# Mutations in a minibinder against a *Rhizoctonia solani* protein

The target is the DRBM domain-containing protein from *Rhizoctonia solani*.

Target sequence: MSLGSQGISGKWAIWRQSSGQSSTDALANWAARTRAEVAWEATTIRLVDNSVVHTVIPRLTCIKCHPLANTYGETLILSCSDQSQIEVSLEKAVEEWNTSNRNNCKLLGYFPHINGSEVSIMVCYRLEKVLIQDCWGSGGSLREAKATAAMKLLSSGHCMVQL

Starting binder: KLSKKVIKAQVDMFHYYRKNKKFDDKAFEEFVKENPGKYTKEELEKANKAFQNFLSGMEDSRLGKALNNGLVSDESLMDLFSTLS

The predicted pose of the binder on its target:
């Protein structure tokens, strides 16, 4: 339960799709870099005219970053007047979060986010085999359906990367 | 997982939506009044939440066009909403 192997990280970002790159290629490149699994739960819908529509729901290794919250659900803020202790306070808060969450996800990193005099704490973690229902896609082919879902995934915050 | 009755309520909500071109809070209230005793309050709340998530994710696509043109049977709507829930 130690944070010693996880040190403060400083570079996590949403994975960017390059200009001219297909969404499915961008997602595949992200998955290769992060060693994430991407699977598709595919279904067809037969229309009354006997044509078909494909739908897919991604099942994904999610990599997410978000600010820590206090016990009331508000973003936990460290005061800048406490700068000499910021690293200690940050590590303590992250250790508490990790203790509460390690059975459900794997901590990948954490870093402070500074906005003026206020410091919030970002945690980055991975969850395996998550069905992402709101990123479903559809199309006249399986390829089209996957491309739509991949585009949603890339903008969703489920595909973070350490730079 | 949503119950079959909640999924059926979503199908009914889709038919209301298709007819009225919207399913906002006011439309939901009218839907409830037009279907007295058909669903419990809990079923209606779960169905509305799931249906709003469906609508926010729906896009101009072959599926969207087929849905709006009545090309998807109630059985297929049940399967779709069950899969997405």

All structures and effects described here are predicted rather than measured, and real binding may differ.

## Q52K and S76D

Binder Gln52 has no stable target contact, while Ser76 grazes target Ile45 and Arg46. The mutant scores below the starting design, which remains the current lead. Its placement is uncertain, so contacts cannot explain why.

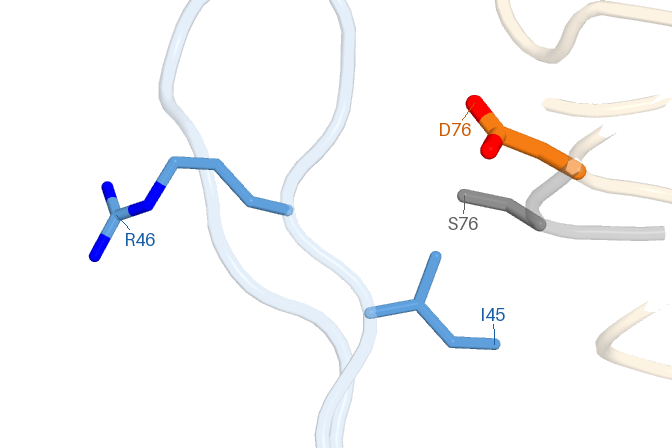
S76D is shown with the old side chain gray, the new one orange, and target Ile45 and Arg46 blue. Each close-up shows one of several predicted models, with close polar atoms joined by dashes; some don't hold up in repeat predictions, and the text doesn't count them.

## L63I and L71Q

Binder Leu63, in helix 4, rests against target Ile45, Val53, Trp136 and Ser138, while loop residue Leu71 touches target Val48 and pairs with its backbone. These mutations are expected to hurt. No reliable arrangement emerges, but altered branching and added polarity may disturb these largely hydrophobic contacts.

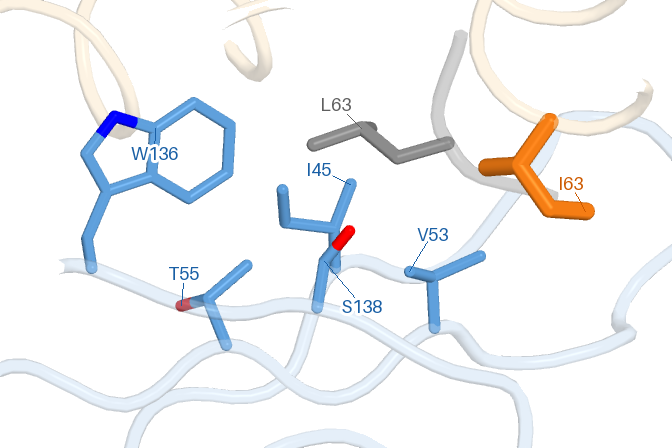
L63I is overlaid on the earlier design's pose, beside target Ile45, Val53 and Trp136.

## N53A and L84M

Binder Asn53, in helix 3, lacks a steady partner, and Leu84, in helix 5, lies against target Ile57 and Trp136. The mutant comes out ahead in the prediction and becomes the current lead.

Met84 keeps both contacts and adds a backbone hydrogen bond to target Gln133, while Ala53 brushes target Gln133 and Asp134. Binder Phe54 gains a backbone hydrogen bond to Trp136. Flexible methionine may let the helices settle better, though either mutation could be responsible.

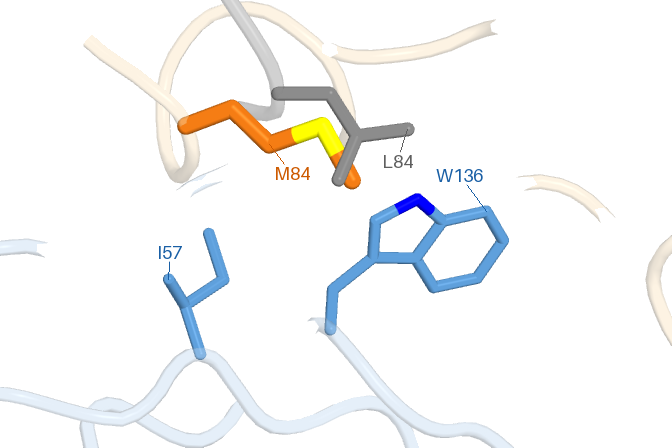
L84M is shown with target Ile57 and Trp136.

## K8Q and A50V

Neither Lys8 in binder helix 1 nor Ala50 in helix 3 consistently touches the target. The pair is predicted to be helpful and is carried forward. Val50 now meets target Gln133, as does binder Met84, and binder Ala53 settles against target Asp134. Since Gln8 makes no lasting contact, valine's extra bulk is the likelier, though unproven, cause.

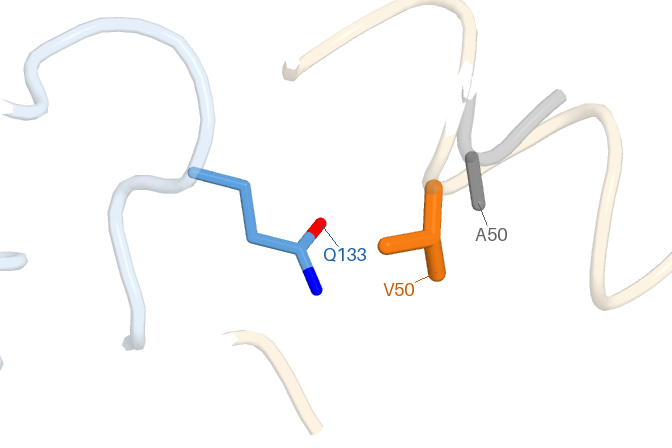
A50V is shown beside target Gln133.

## F54A, L63F and V72L

Binder Phe54 leans on target Trp136, Leu63 on target Val53, Trp136 and Ser138, and Val72 on target Ile45. This mutant scores far below the current lead and cannot be placed reliably. Removing one ring beside Trp136 may leave a gap, while adding another at position 63 may cause crowding.

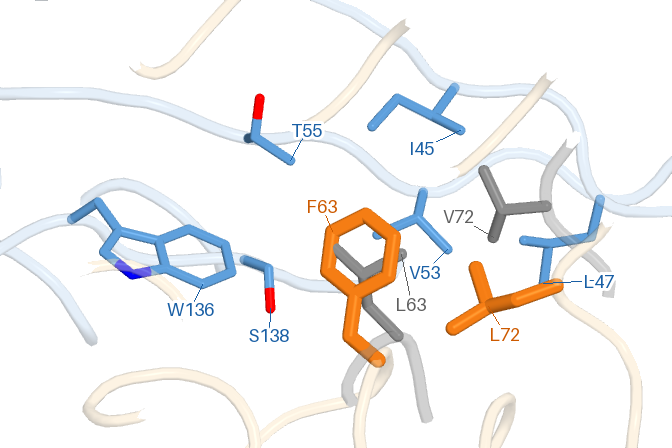
L63F and V72L appear with target Ile45, Val53 and Trp136.

## F54V, S76D and S85V

Binder Phe54 contacts target Trp136, Ser76 skims target Ile45 and Arg46, and Ser85 just reaches target Leu131. The combination is predicted to be very harmful. Its geometry is unresolved, but valine plausibly cannot replace phenylalanine's broad surface against tryptophan.

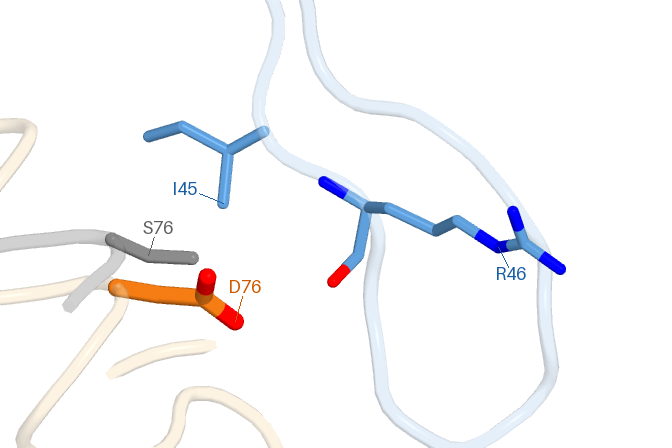
S76D is shown near target Ile45 and Arg46.

## E59G and R62F

Binder loop residue Glu59 forms a salt bridge with target Lys152, and Arg62 hydrogen-bonds to the backbone of target Val52. Replacing both is expected to hurt badly. Phe62 covers target Val53 and Ser138 through Gly140, but Gly59 has no steady contact. The new packing apparently cannot offset the lost polar interactions and a potentially looser loop.

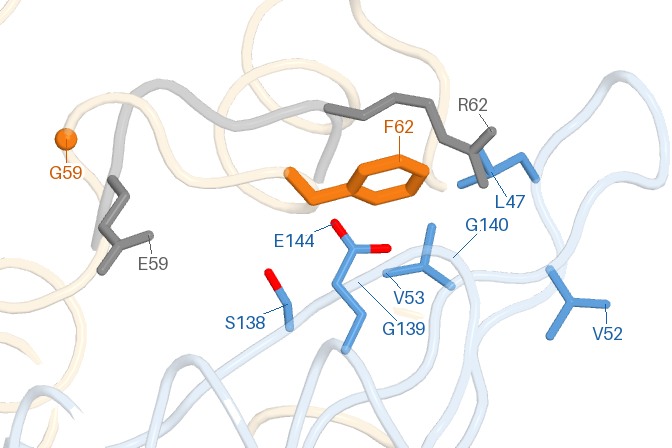
R62F and E59G appear with target Val52, Val53 and Ser138 through Gly140.

## V50Q and R62H

Binder Val50 sits against target Gln133, while Arg62 bonds to the backbone of target Val52. The mutant comes out far behind in the prediction. Gln50 hydrogen-bonds to Gln133, and His62 meets target Val53, Gly139 and Gly140. Losing arginine's bond, along with helix 5 packing against target Thr55 and Gln133, may outweigh these gains.

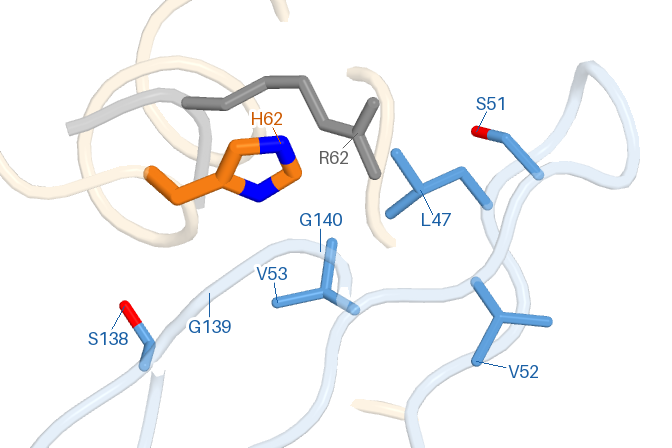
R62H is shown with target Val52, Val53, Gly139 and Gly140.

## V50R, F54Y and S76D

Binder Val50 and Phe54 contact target Gln133 and Trp136 respectively, and Ser76 lightly touches target Ile45 and Arg46. These mutations are predicted to destabilize the complex greatly, leaving no dependable structure. Each adds charge or polarity that could be costly to bury, but their effects cannot be separated.

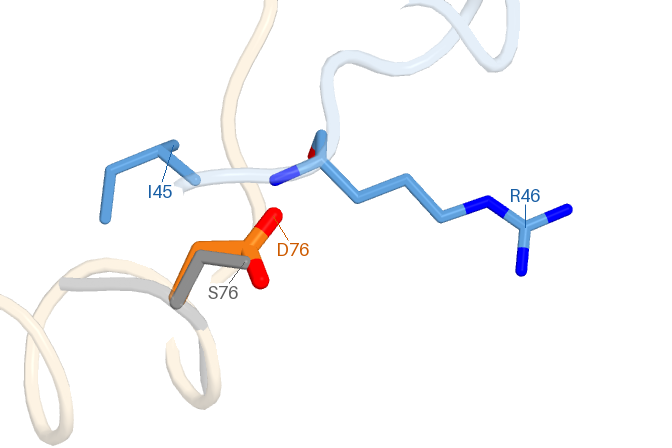
S76D is overlaid on the earlier design's pose, near target Ile45 and Arg46.

## L55V, E59D and R62P

Binder Leu55 has no regular target partner, Glu59 pairs with target Lys152, and Arg62 bonds to the backbone of target Val52. The mutant scores far above the current lead and replaces it.

Val55 remains uninvolved. The shorter Asp59 preserves the salt bridge and also contacts target Trp136. Pro62 nestles against target Val53 and Gly139, and binder Ser61 gains packing and a hydrogen bond with target Ser138. Binder Leu63 trades packing against Val53 and Ser138 for target Thr55.

Phenylalanine and histidine at position 62 also reach Val53 and Gly139, so those contacts alone seem insufficient. Proline may instead stiffen the start of helix 4 and position the preceding loop, although no mutant isolates it.

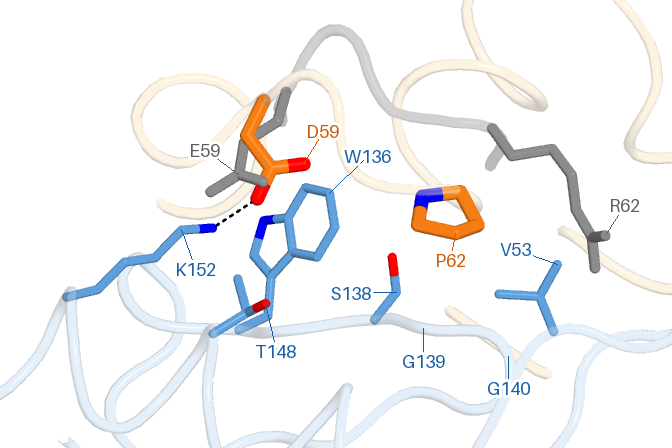
R62P and E59D appear with target Val53, Trp136, Gly139 and Lys152.

## F54Y, S61Q and S76Y

Binder Phe54 lies on target Trp136, Ser61 bonds to target Ser138, and Ser76 now hydrogen-bonds to the backbone of target Arg46. Enlarging all three is predicted to be strongly harmful. The binding geometry is unclear, but the serine sites may lack room for larger side chains.

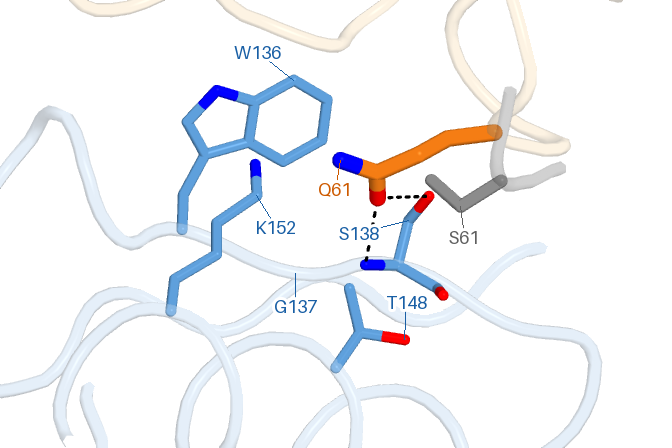
S61Q is shown with target Trp136, Ser138 and Lys152.

## S61A and L71V

Binder Ser61 hydrogen-bonds to target Ser138, and Leu71 holds target Val48 through packing and backbone pairing. The prediction puts this mutant far behind, without a trustworthy placement. Alanine lacks serine's hydroxyl, and valine's shorter reach may fit Val48 less well.

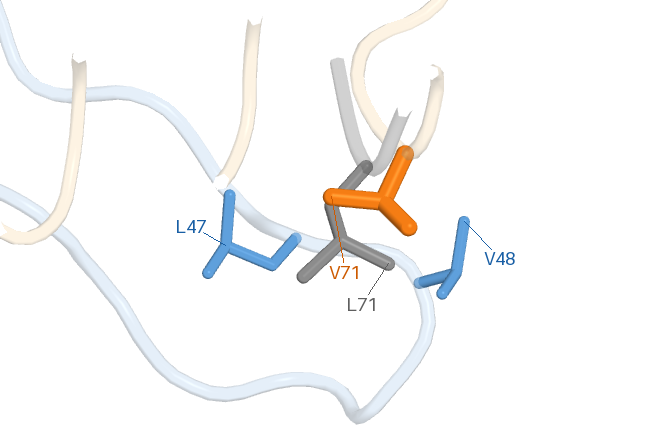
L71V is shown beside target Leu47 and Val48.

## L80Y and M84W

In binder helix 5, Leu80 grazes target Ile45 and Thr55, while Met84 contacts target Ile57 and makes a backbone hydrogen bond to target Gln133. The aromatic pair scores far below the current lead.

Tyr80 presses against Ile45 and Thr55, and Trp84 against target Ile57, Gln133 and Trp136. However, the backbone bond disappears, and binder Asp59 and Ser61 lose packing, suggesting that bulk here unseats their loop.

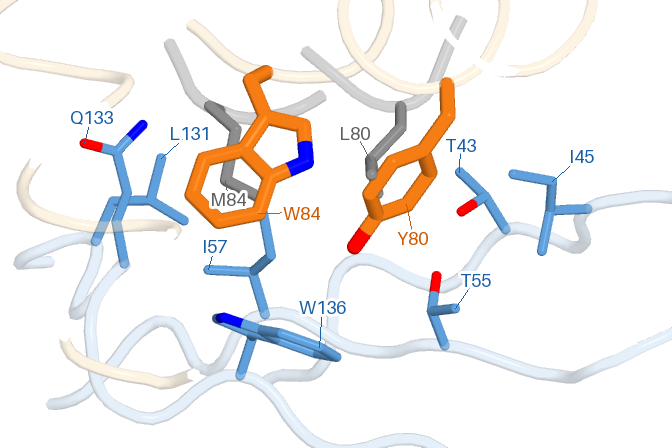
M84W and L80Y appear with target Ile45, Thr55, Ile57 and Trp136.

## S73Y and S76A

Binder loop residue Ser73 brushes target Val48, and Ser76 bonds to the backbone of target Arg46. Together the mutations are expected to hurt. Tyr73 engages Val48 more fully, but Ala76 only skims target Ile45, and its missing hydrogen bond may cost more than the packing returns.

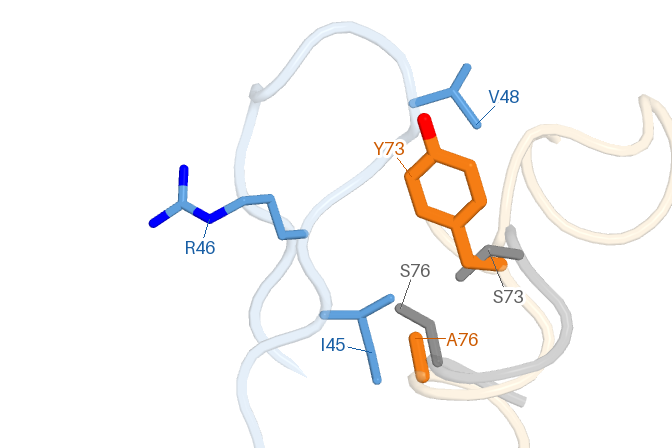
S76A and S73Y appear with target Ile45, Arg46 and Val48.

## A53V and P62E

Binder Ala53 rests on target Gln133, and Pro62 on target Val53 and Gly139. This pair is predicted to destabilize the complex severely, and its contacts are indeterminate. Valine may crowd Gln133, while glutamate removes proline's rigidity and brings charge to an uncharged patch.

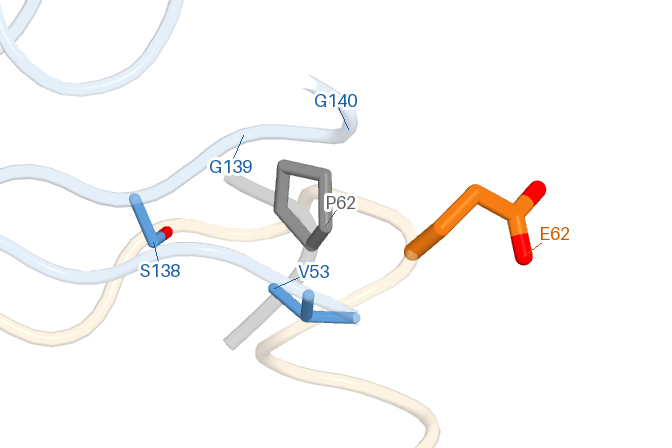
P62E is shown with target Val53 and Ser138 through Gly140.

## The final design and what the predictions favor

The best design carries K8Q, A50V, N53A, L55V, E59D, R62P and L84M, and comes out far ahead of the start, with a confidently predicted interface.

Final binder: KLSKKVIQAQVDMFHYYRKNKKFDDKAFEEFVKENPGKYTKEELEKANKVFQAFVSGMDDSPLGKALNNGLVSDESLMDLFSTMS

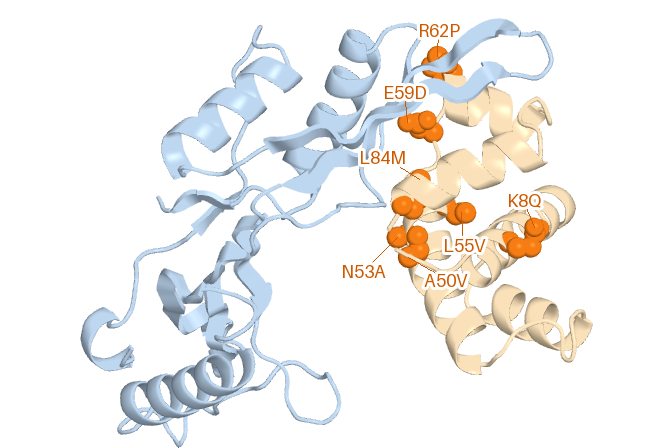
The final complex shows the target in pale blue and the binder in pale orange, with mutated side chains as orange spheres.

The predictions favor surrounding target Trp136 with hydrophobic binder residues, here Phe54, Met58 and Leu63. Nearby, they favor a short acid at binder position 59 for target Lys152, serine at 61 for target Ser138, and proline at 62 against target Val53 and Gly139. Modest nonpolar side chains at binder positions 50 and 53 suit target Gln133, and methionine at 84 suits target Ile57. Binder Leu71 and Ser76 secure the target backbone at Val48 and Arg46.

The predictions disfavor mutants that replace binder Phe54, Ser61, Leu63, Leu71 or Ser76, remove the acid at 59, or put aromatic rings at 62, 80 and 84. Because the mutations always come in groups, these individual preferences remain inferences. Across the series, extra packing is not expected to help when it sacrifices existing polar contacts for bulk.